# Editing a nanobody against a KTSC domain-containing protein

The target is a bacterial KTSC domain-containing protein.

Target sequence: MTIEWINVRSSAIRKIGYDSSSSRMYIDFEDSDPYYTYCGVPQDVFSAFVTAQSVGSHYHQYIKDRYDC

Starting nanobody, numbered sequentially along its chain: QVQLQESGGGLVQAGGSLKLSCTASGLLSSIMAMGWFRQIARKKREFVASIPTVGSITNYLDSVKGRFIISRDDAKNTLYLQMNSLKPEDTAVYYCAAWVLVRVYTSYDLELYWGQGTQVTVSS

All structures here are modeled, so every binding effect drawn from them is a prediction, not a measurement.

## Trial 1: Val54Gly

Val54, in the binder's CDR2 loop, rests against target Gln43. Replacing it with glycine improves predicted binding, and this variant becomes the baseline. Gly54 has no lasting target contact, so the gain may come from glycine's greater backbone freedom.

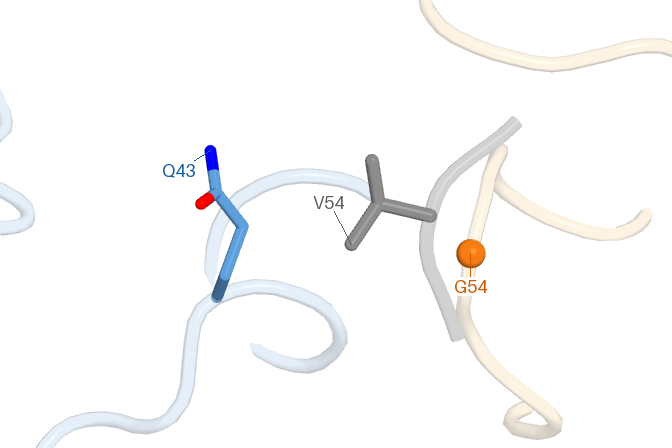
Val54Gly beside target Gln43, with the old side chain in gray, the new in orange and the target in blue. Each close-up shows one of several predicted models, with close polar atoms joined by dashes; the discussion ignores those that don't recur across predictions.

## Trial 2: Trp99Tyr + Tyr108Val + Leu110Trp

In the binder's CDR3, Trp99 touches target Thr51, Tyr108 forms backbone hydrogen bonds with target Trp5 and Asn7, and Leu110 lies against target Ile6 and Val50. Computed binding goes down sharply. Tyr99 still meets Thr51, but Val108 loses the Trp5 pairing, and Trp110 leaves Ile6 for Thr51 and a hydrogen bond to Val50's backbone. The loop may be poorly seated.

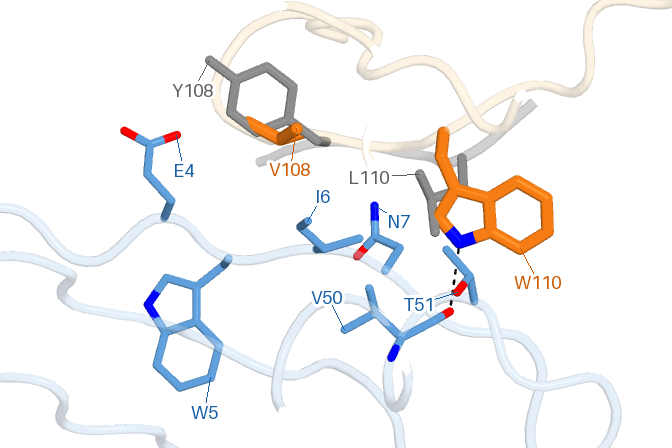
Tyr108Val + Leu110Trp near target Trp5, Ile6, Asn7, Val50 and Thr51.

## Trial 3: Leu110Phe

Binder Leu110, against target Ile6 and Val50, now changes alone. The phenylalanine variant ranks far lower. The ring keeps both partners and adds target Thr51, which suggests that its bulk costs more than the extra contact returns.

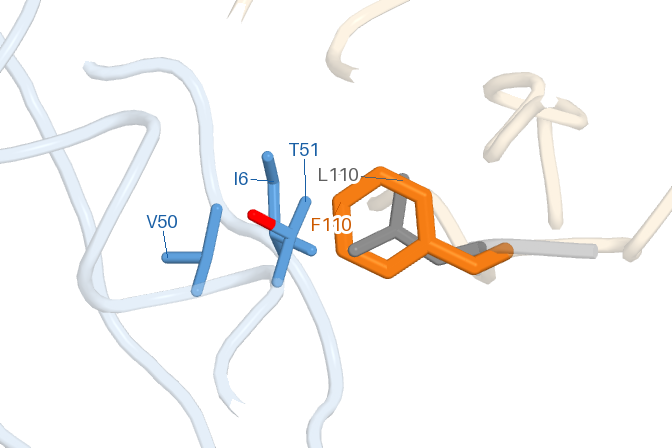
Leu110Phe with target Ile6, Val50 and Thr51.

## Trial 4: Met32Val + Ser56His + Tyr108Lys

Met32, in the binder's CDR1, nestles among target Ile6, Phe46, Ser47 and Val50. Ser56 grazes target Asp44, and Tyr108 pairs with target Trp5 and Asn7. The calculation strongly disfavors the combination and finds no reliable binding arrangement. Valine may be too short for methionine's largely nonpolar site, though its effect is not isolated.

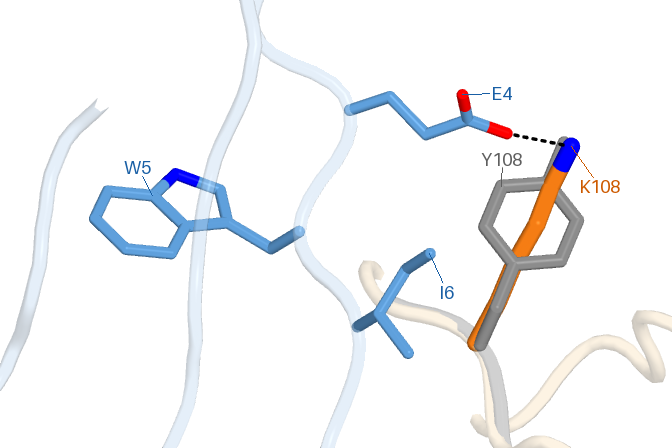
Tyr108Lys with target Glu4, Trp5 and Ile6.

## Trial 5: Pro52Tyr + Ser56Asp + Tyr108Phe

Binder Pro52, in CDR2, touches target Ser47, while Ser56 brushes target Asp44 and Tyr108 bonds to target Trp5 and Asn7. Predicted binding is greatly reduced. Tyr52 keeps Ser47 and hydrogen-bonds to target Thr51, Phe108 preserves the backbone pairing, and Asp56 has no stable partner. Crowding at 52 or repulsion between Asp56 and Asp44 could be responsible.

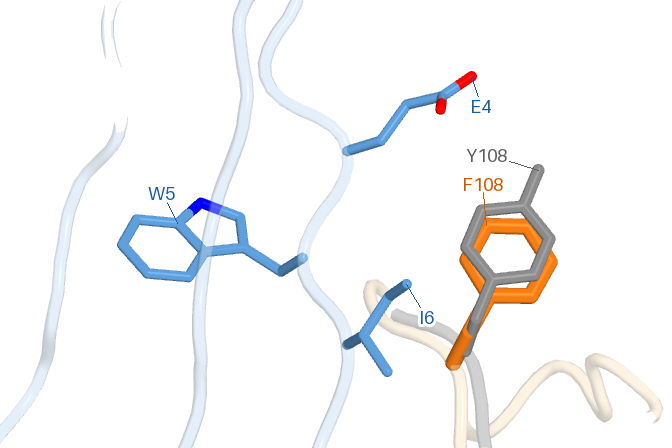
Tyr108Phe with target Glu4, Trp5 and Ile6.

## Trial 6: Trp99Thr + Arg103Gly + Asp109Met

Within CDR3, Trp99 leans on target Thr51, Arg103 has no persistent target contact, and Asp109 hydrogen-bonds to target Asn7. This variant ranks far below the baseline and cannot be placed with confidence. Removing both a broad aromatic surface and a polar partner plausibly undermines the interface.

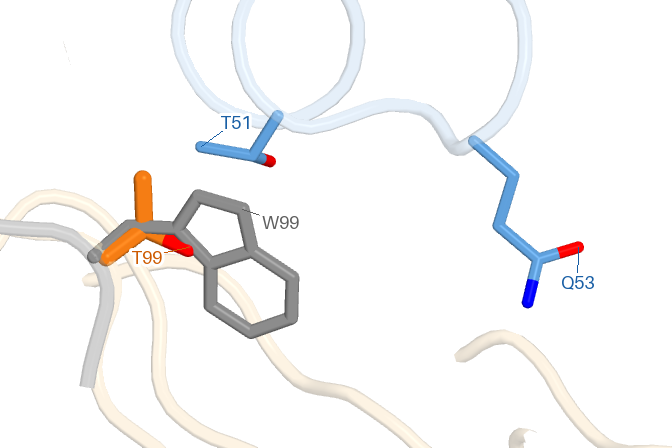
Trp99Thr near target Thr51 and Gln53.

## Trial 7: Leu101Phe

Leu101, also in CDR3, makes a nonpolar contact with target Ile6. With phenylalanine, computed binding goes down steeply. The ring only skims Ile6, and binder Met32 loses that residue, although binder Tyr108 picks up target Glu4. Leucine's smaller, branched shape probably fits better.

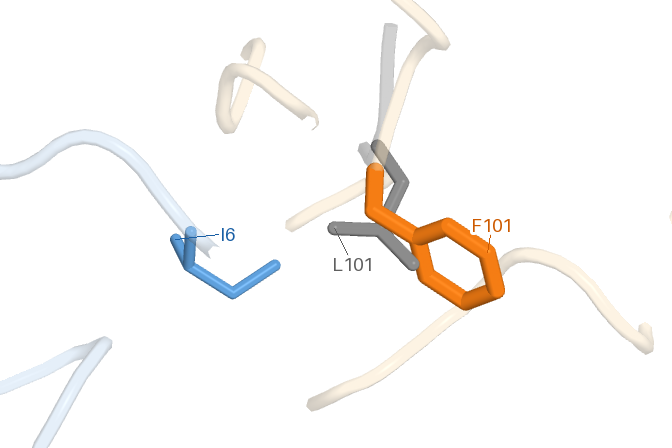
Leu101Phe beside target Ile6.

## Trial 8: Trp99Tyr + Tyr108Glu + Leu110Ser

The binder residues being replaced meet target Thr51 (Trp99), Trp5 and Asn7 (Tyr108), and Ile6 and Val50 (Leu110). The set is heavily disfavored by the calculation. No dependable arrangement emerges, so lost nonpolar surface and repulsion between Glu108 and target Glu4 are only possibilities.

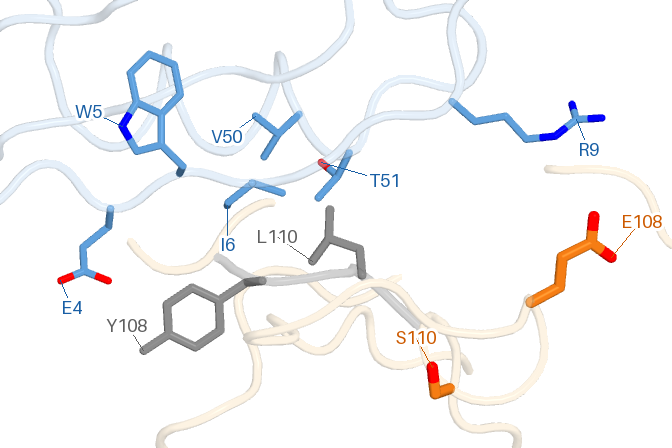
Tyr108Glu + Leu110Ser overlaid on the baseline's pose, near target Glu4, Trp5, Ile6 and Val50.

## Trial 9: Tyr108Phe

Binder Tyr108, whose backbone bonds to target Trp5 and Asn7, loses just its hydroxyl. Predicted binding is essentially unchanged, and the baseline keeps tyrosine. Phe108 retains the backbone bonds and lies against target Glu4 and Ile6, so the hydroxyl appears dispensable.

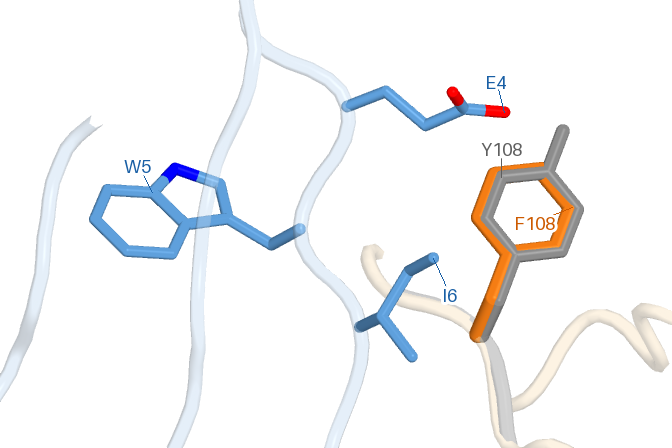
Tyr108Phe alongside target Glu4, Trp5 and Ile6.

## Trial 10: Pro52Tyr

Binder Pro52, which touches target Ser47, becomes tyrosine on its own. The design ranks much lower. Tyr52 holds Ser47, but binder Met32, Ala33 and Ile57 lose target Phe46, Thr51 and Val45, respectively. The large ring probably pushes neighboring surfaces apart, which could also account for trial 5.

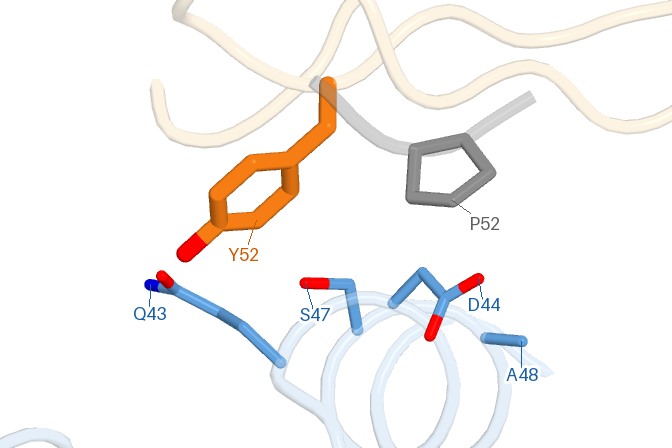
Pro52Tyr among target Gln43, Asp44, Ser47 and Ala48.

## Trial 11: Gly55Thr + Ser56Asp + Ile57Tyr

In CDR2, Gly55 and Ser56 lightly touch target Asp44, while Ile57 covers Asp44, Val45 and Ala48 on the target helix. Computed binding goes down. Thr55 rests on Asp44, Asp56 has no lasting contact, and Tyr57 keeps Ala48 but trades its other partners for target His58. Binder Met32 also loses target Phe46. Poorer helix coverage or the added negative charge may be the cost.

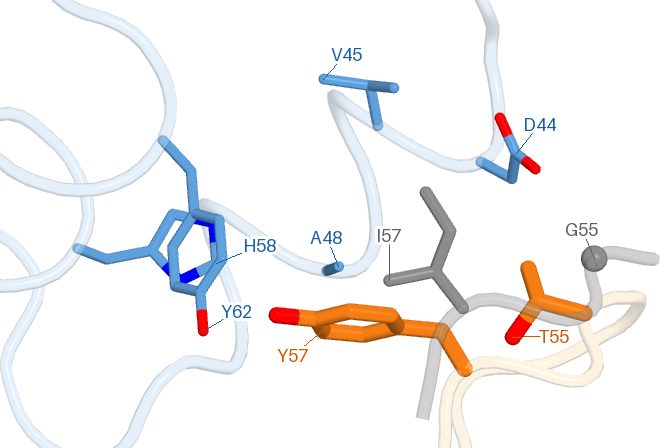
Gly55Thr + Ile57Tyr near target Asp44, Val45, Ala48 and His58.

## Trial 12: Trp99Arg

Binder Trp99, against target Thr51, becomes arginine. Predicted binding is reduced. Arg99 still reaches Thr51, while binder Pro52 gains target Ala48 and binder Met32 loses target Ile6. A flexible, charged chain is probably a poor substitute for the rigid indole.

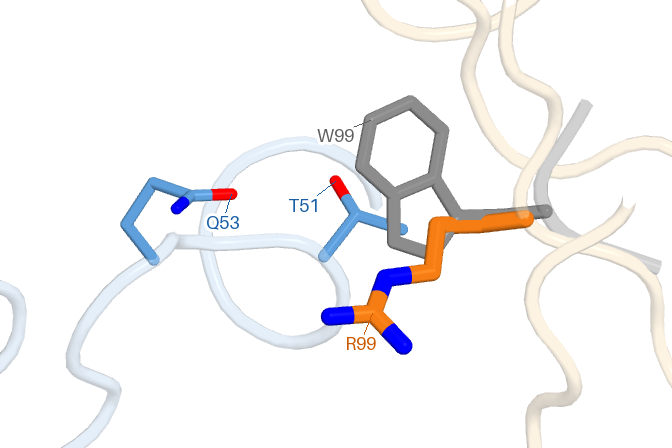
Trp99Arg with target Thr51 and Gln53.

## Trial 13: Leu101Phe + Ser107Gly + Tyr108Ile

Binder Leu101 touches target Ile6, Ser107 rests on target Trp5 and hydrogen-bonds to target Asn7, and Tyr108 pairs with Trp5 and Asn7 through its backbone. The variant ranks far lower, with no trustworthy placement. Leu101Phe, strongly disfavored alone, may be enough to explain this.

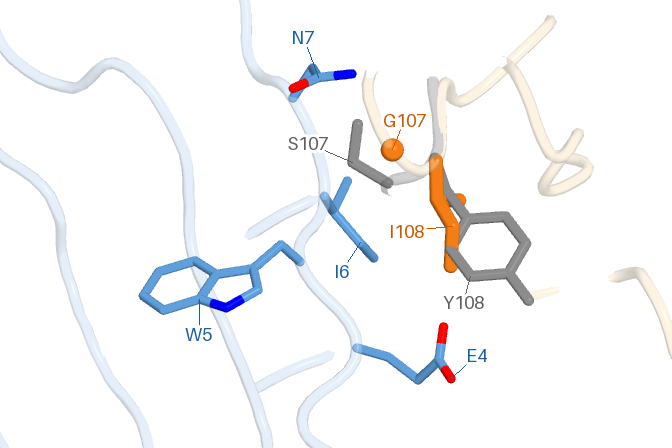
Ser107Gly + Tyr108Ile along target Glu4, Trp5, Ile6 and Asn7.

## Trial 14: Met32Thr + Ile57Lys + Leu110Tyr

Binder Met32 and Leu110 share the target patch around Ile6 and Val50, and Ile57 lies on target Asp44, Val45 and Ala48. Computed binding falls a long way, and the model cannot settle on a complex. Making all these hydrophobic side chains more polar may spoil the packing, as may bulk at 110.

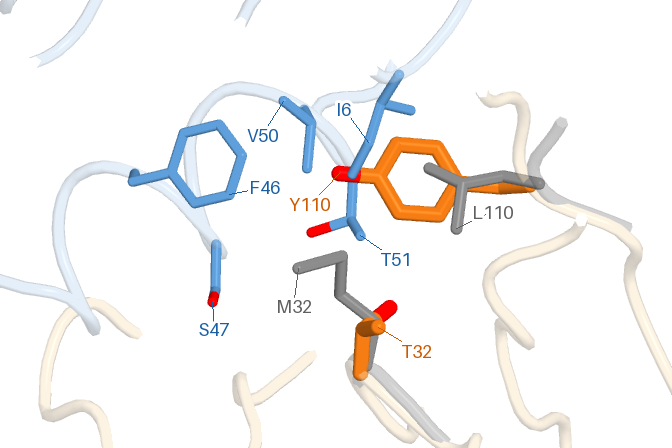
Met32Thr + Leu110Tyr overlaid on the baseline's pose, near target Ile6, Phe46 and Val50.

## Trial 15: Pro52Thr

Binder Pro52, next to target Ser47, becomes threonine. The calculation favors this edit, which joins Val54Gly in the baseline. Thr52 sits against target Asp44, Ser47 and Ala48 and hydrogen-bonds to Asp44. The binder's Gly54 backbone and Ser56 backbone and side chain now bond to Asp44 too. A small donor in place of proline seems to let CDR2 gather around the carboxylate, outweighing binder Met32's lost contact with target Ile6.

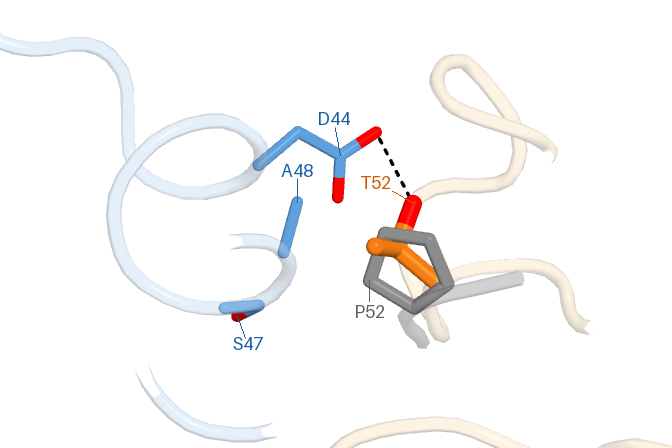
Pro52Thr with target Asp44, Ser47 and Ala48.

## Trial 16: Thr53Ala + Ser107Thr + Leu110Ala

Binder Thr53 grazes target Asp44, Ser107 engages target Trp5 and Asn7, and Leu110 lies against target Ile6 and Val50. The combination ranks higher and becomes the baseline. Ala53 and Thr107 keep their predecessors' contacts, while Ala110 only brushes Ile6. Binder Met32 gains contact with Ile6 and Val50, perhaps because alanine leaves it room, though no single edit can be credited.

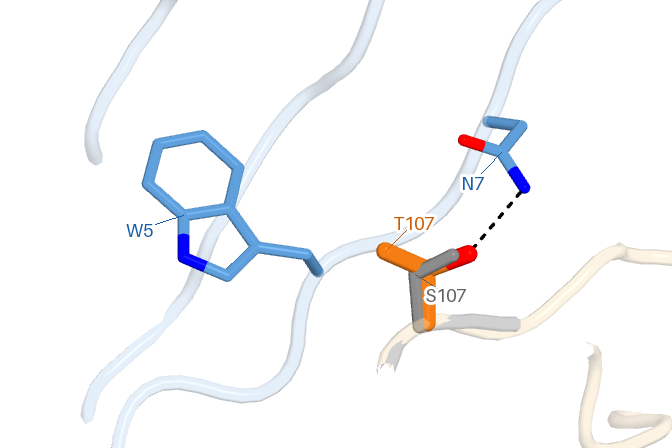
Ser107Thr beside target Trp5 and Asn7.

## The final design: Pro52Thr + Thr53Ala + Val54Gly + Ser107Thr + Leu110Ala

The best design overall ranks far above the start in predicted binding, and its interface is modeled with confidence.

Final sequence: QVQLQESGGGLVQAGGSLKLSCTASGLLSSIMAMGWFRQIARKKREFVASITAGGSITNYLDSVKGRFIISRDDAKNTLYLQMNSLKPEDTAVYYCAAWVLVRVYTTYDAELYWGQGTQVTVSS

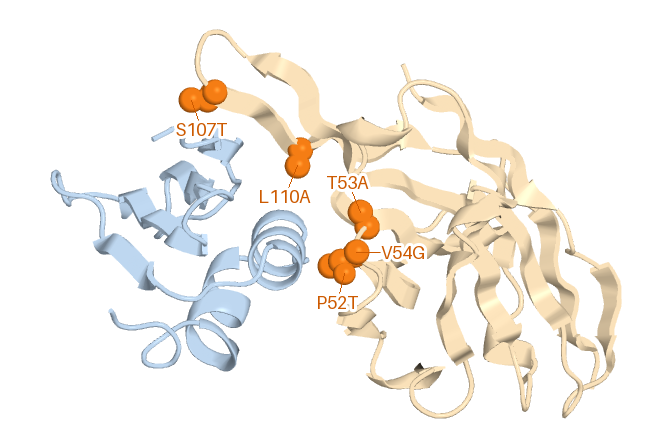
The final complex, with the target in pale blue, the binder in pale orange and side chains that differ from the start as orange spheres.

## What this target wants from a binder

At target Asp44, the predictions favor a compact CDR2 rich in hydrogen-bond donors: binder Thr52, Ser56 and the backbones of residues 54 to 56. Tyrosine at 52 is disfavored, and aspartate at 56 is suspect, though tested only in combinations.

Across target Ile6 and the helix from Val45 to Thr51, the modeled interface rests on the binder's nonpolar Met32, Ala33, Ile57, Trp99 and Leu101, with binder Phe47 against target Gln53 nearby. The predictions argue against phenylalanine at 101 or 110 and arginine at 99. Alanine at 110 belongs to a favored combination.

Along target Trp5 and Asn7, the favored designs keep backbone pairing through binder position 108, where tyrosine and phenylalanine serve about equally, flanked by a small hydroxyl-bearing residue at 107 and Asp109. Overall, the predictions favor close fit and well-placed hydrogen bonds over added bulk.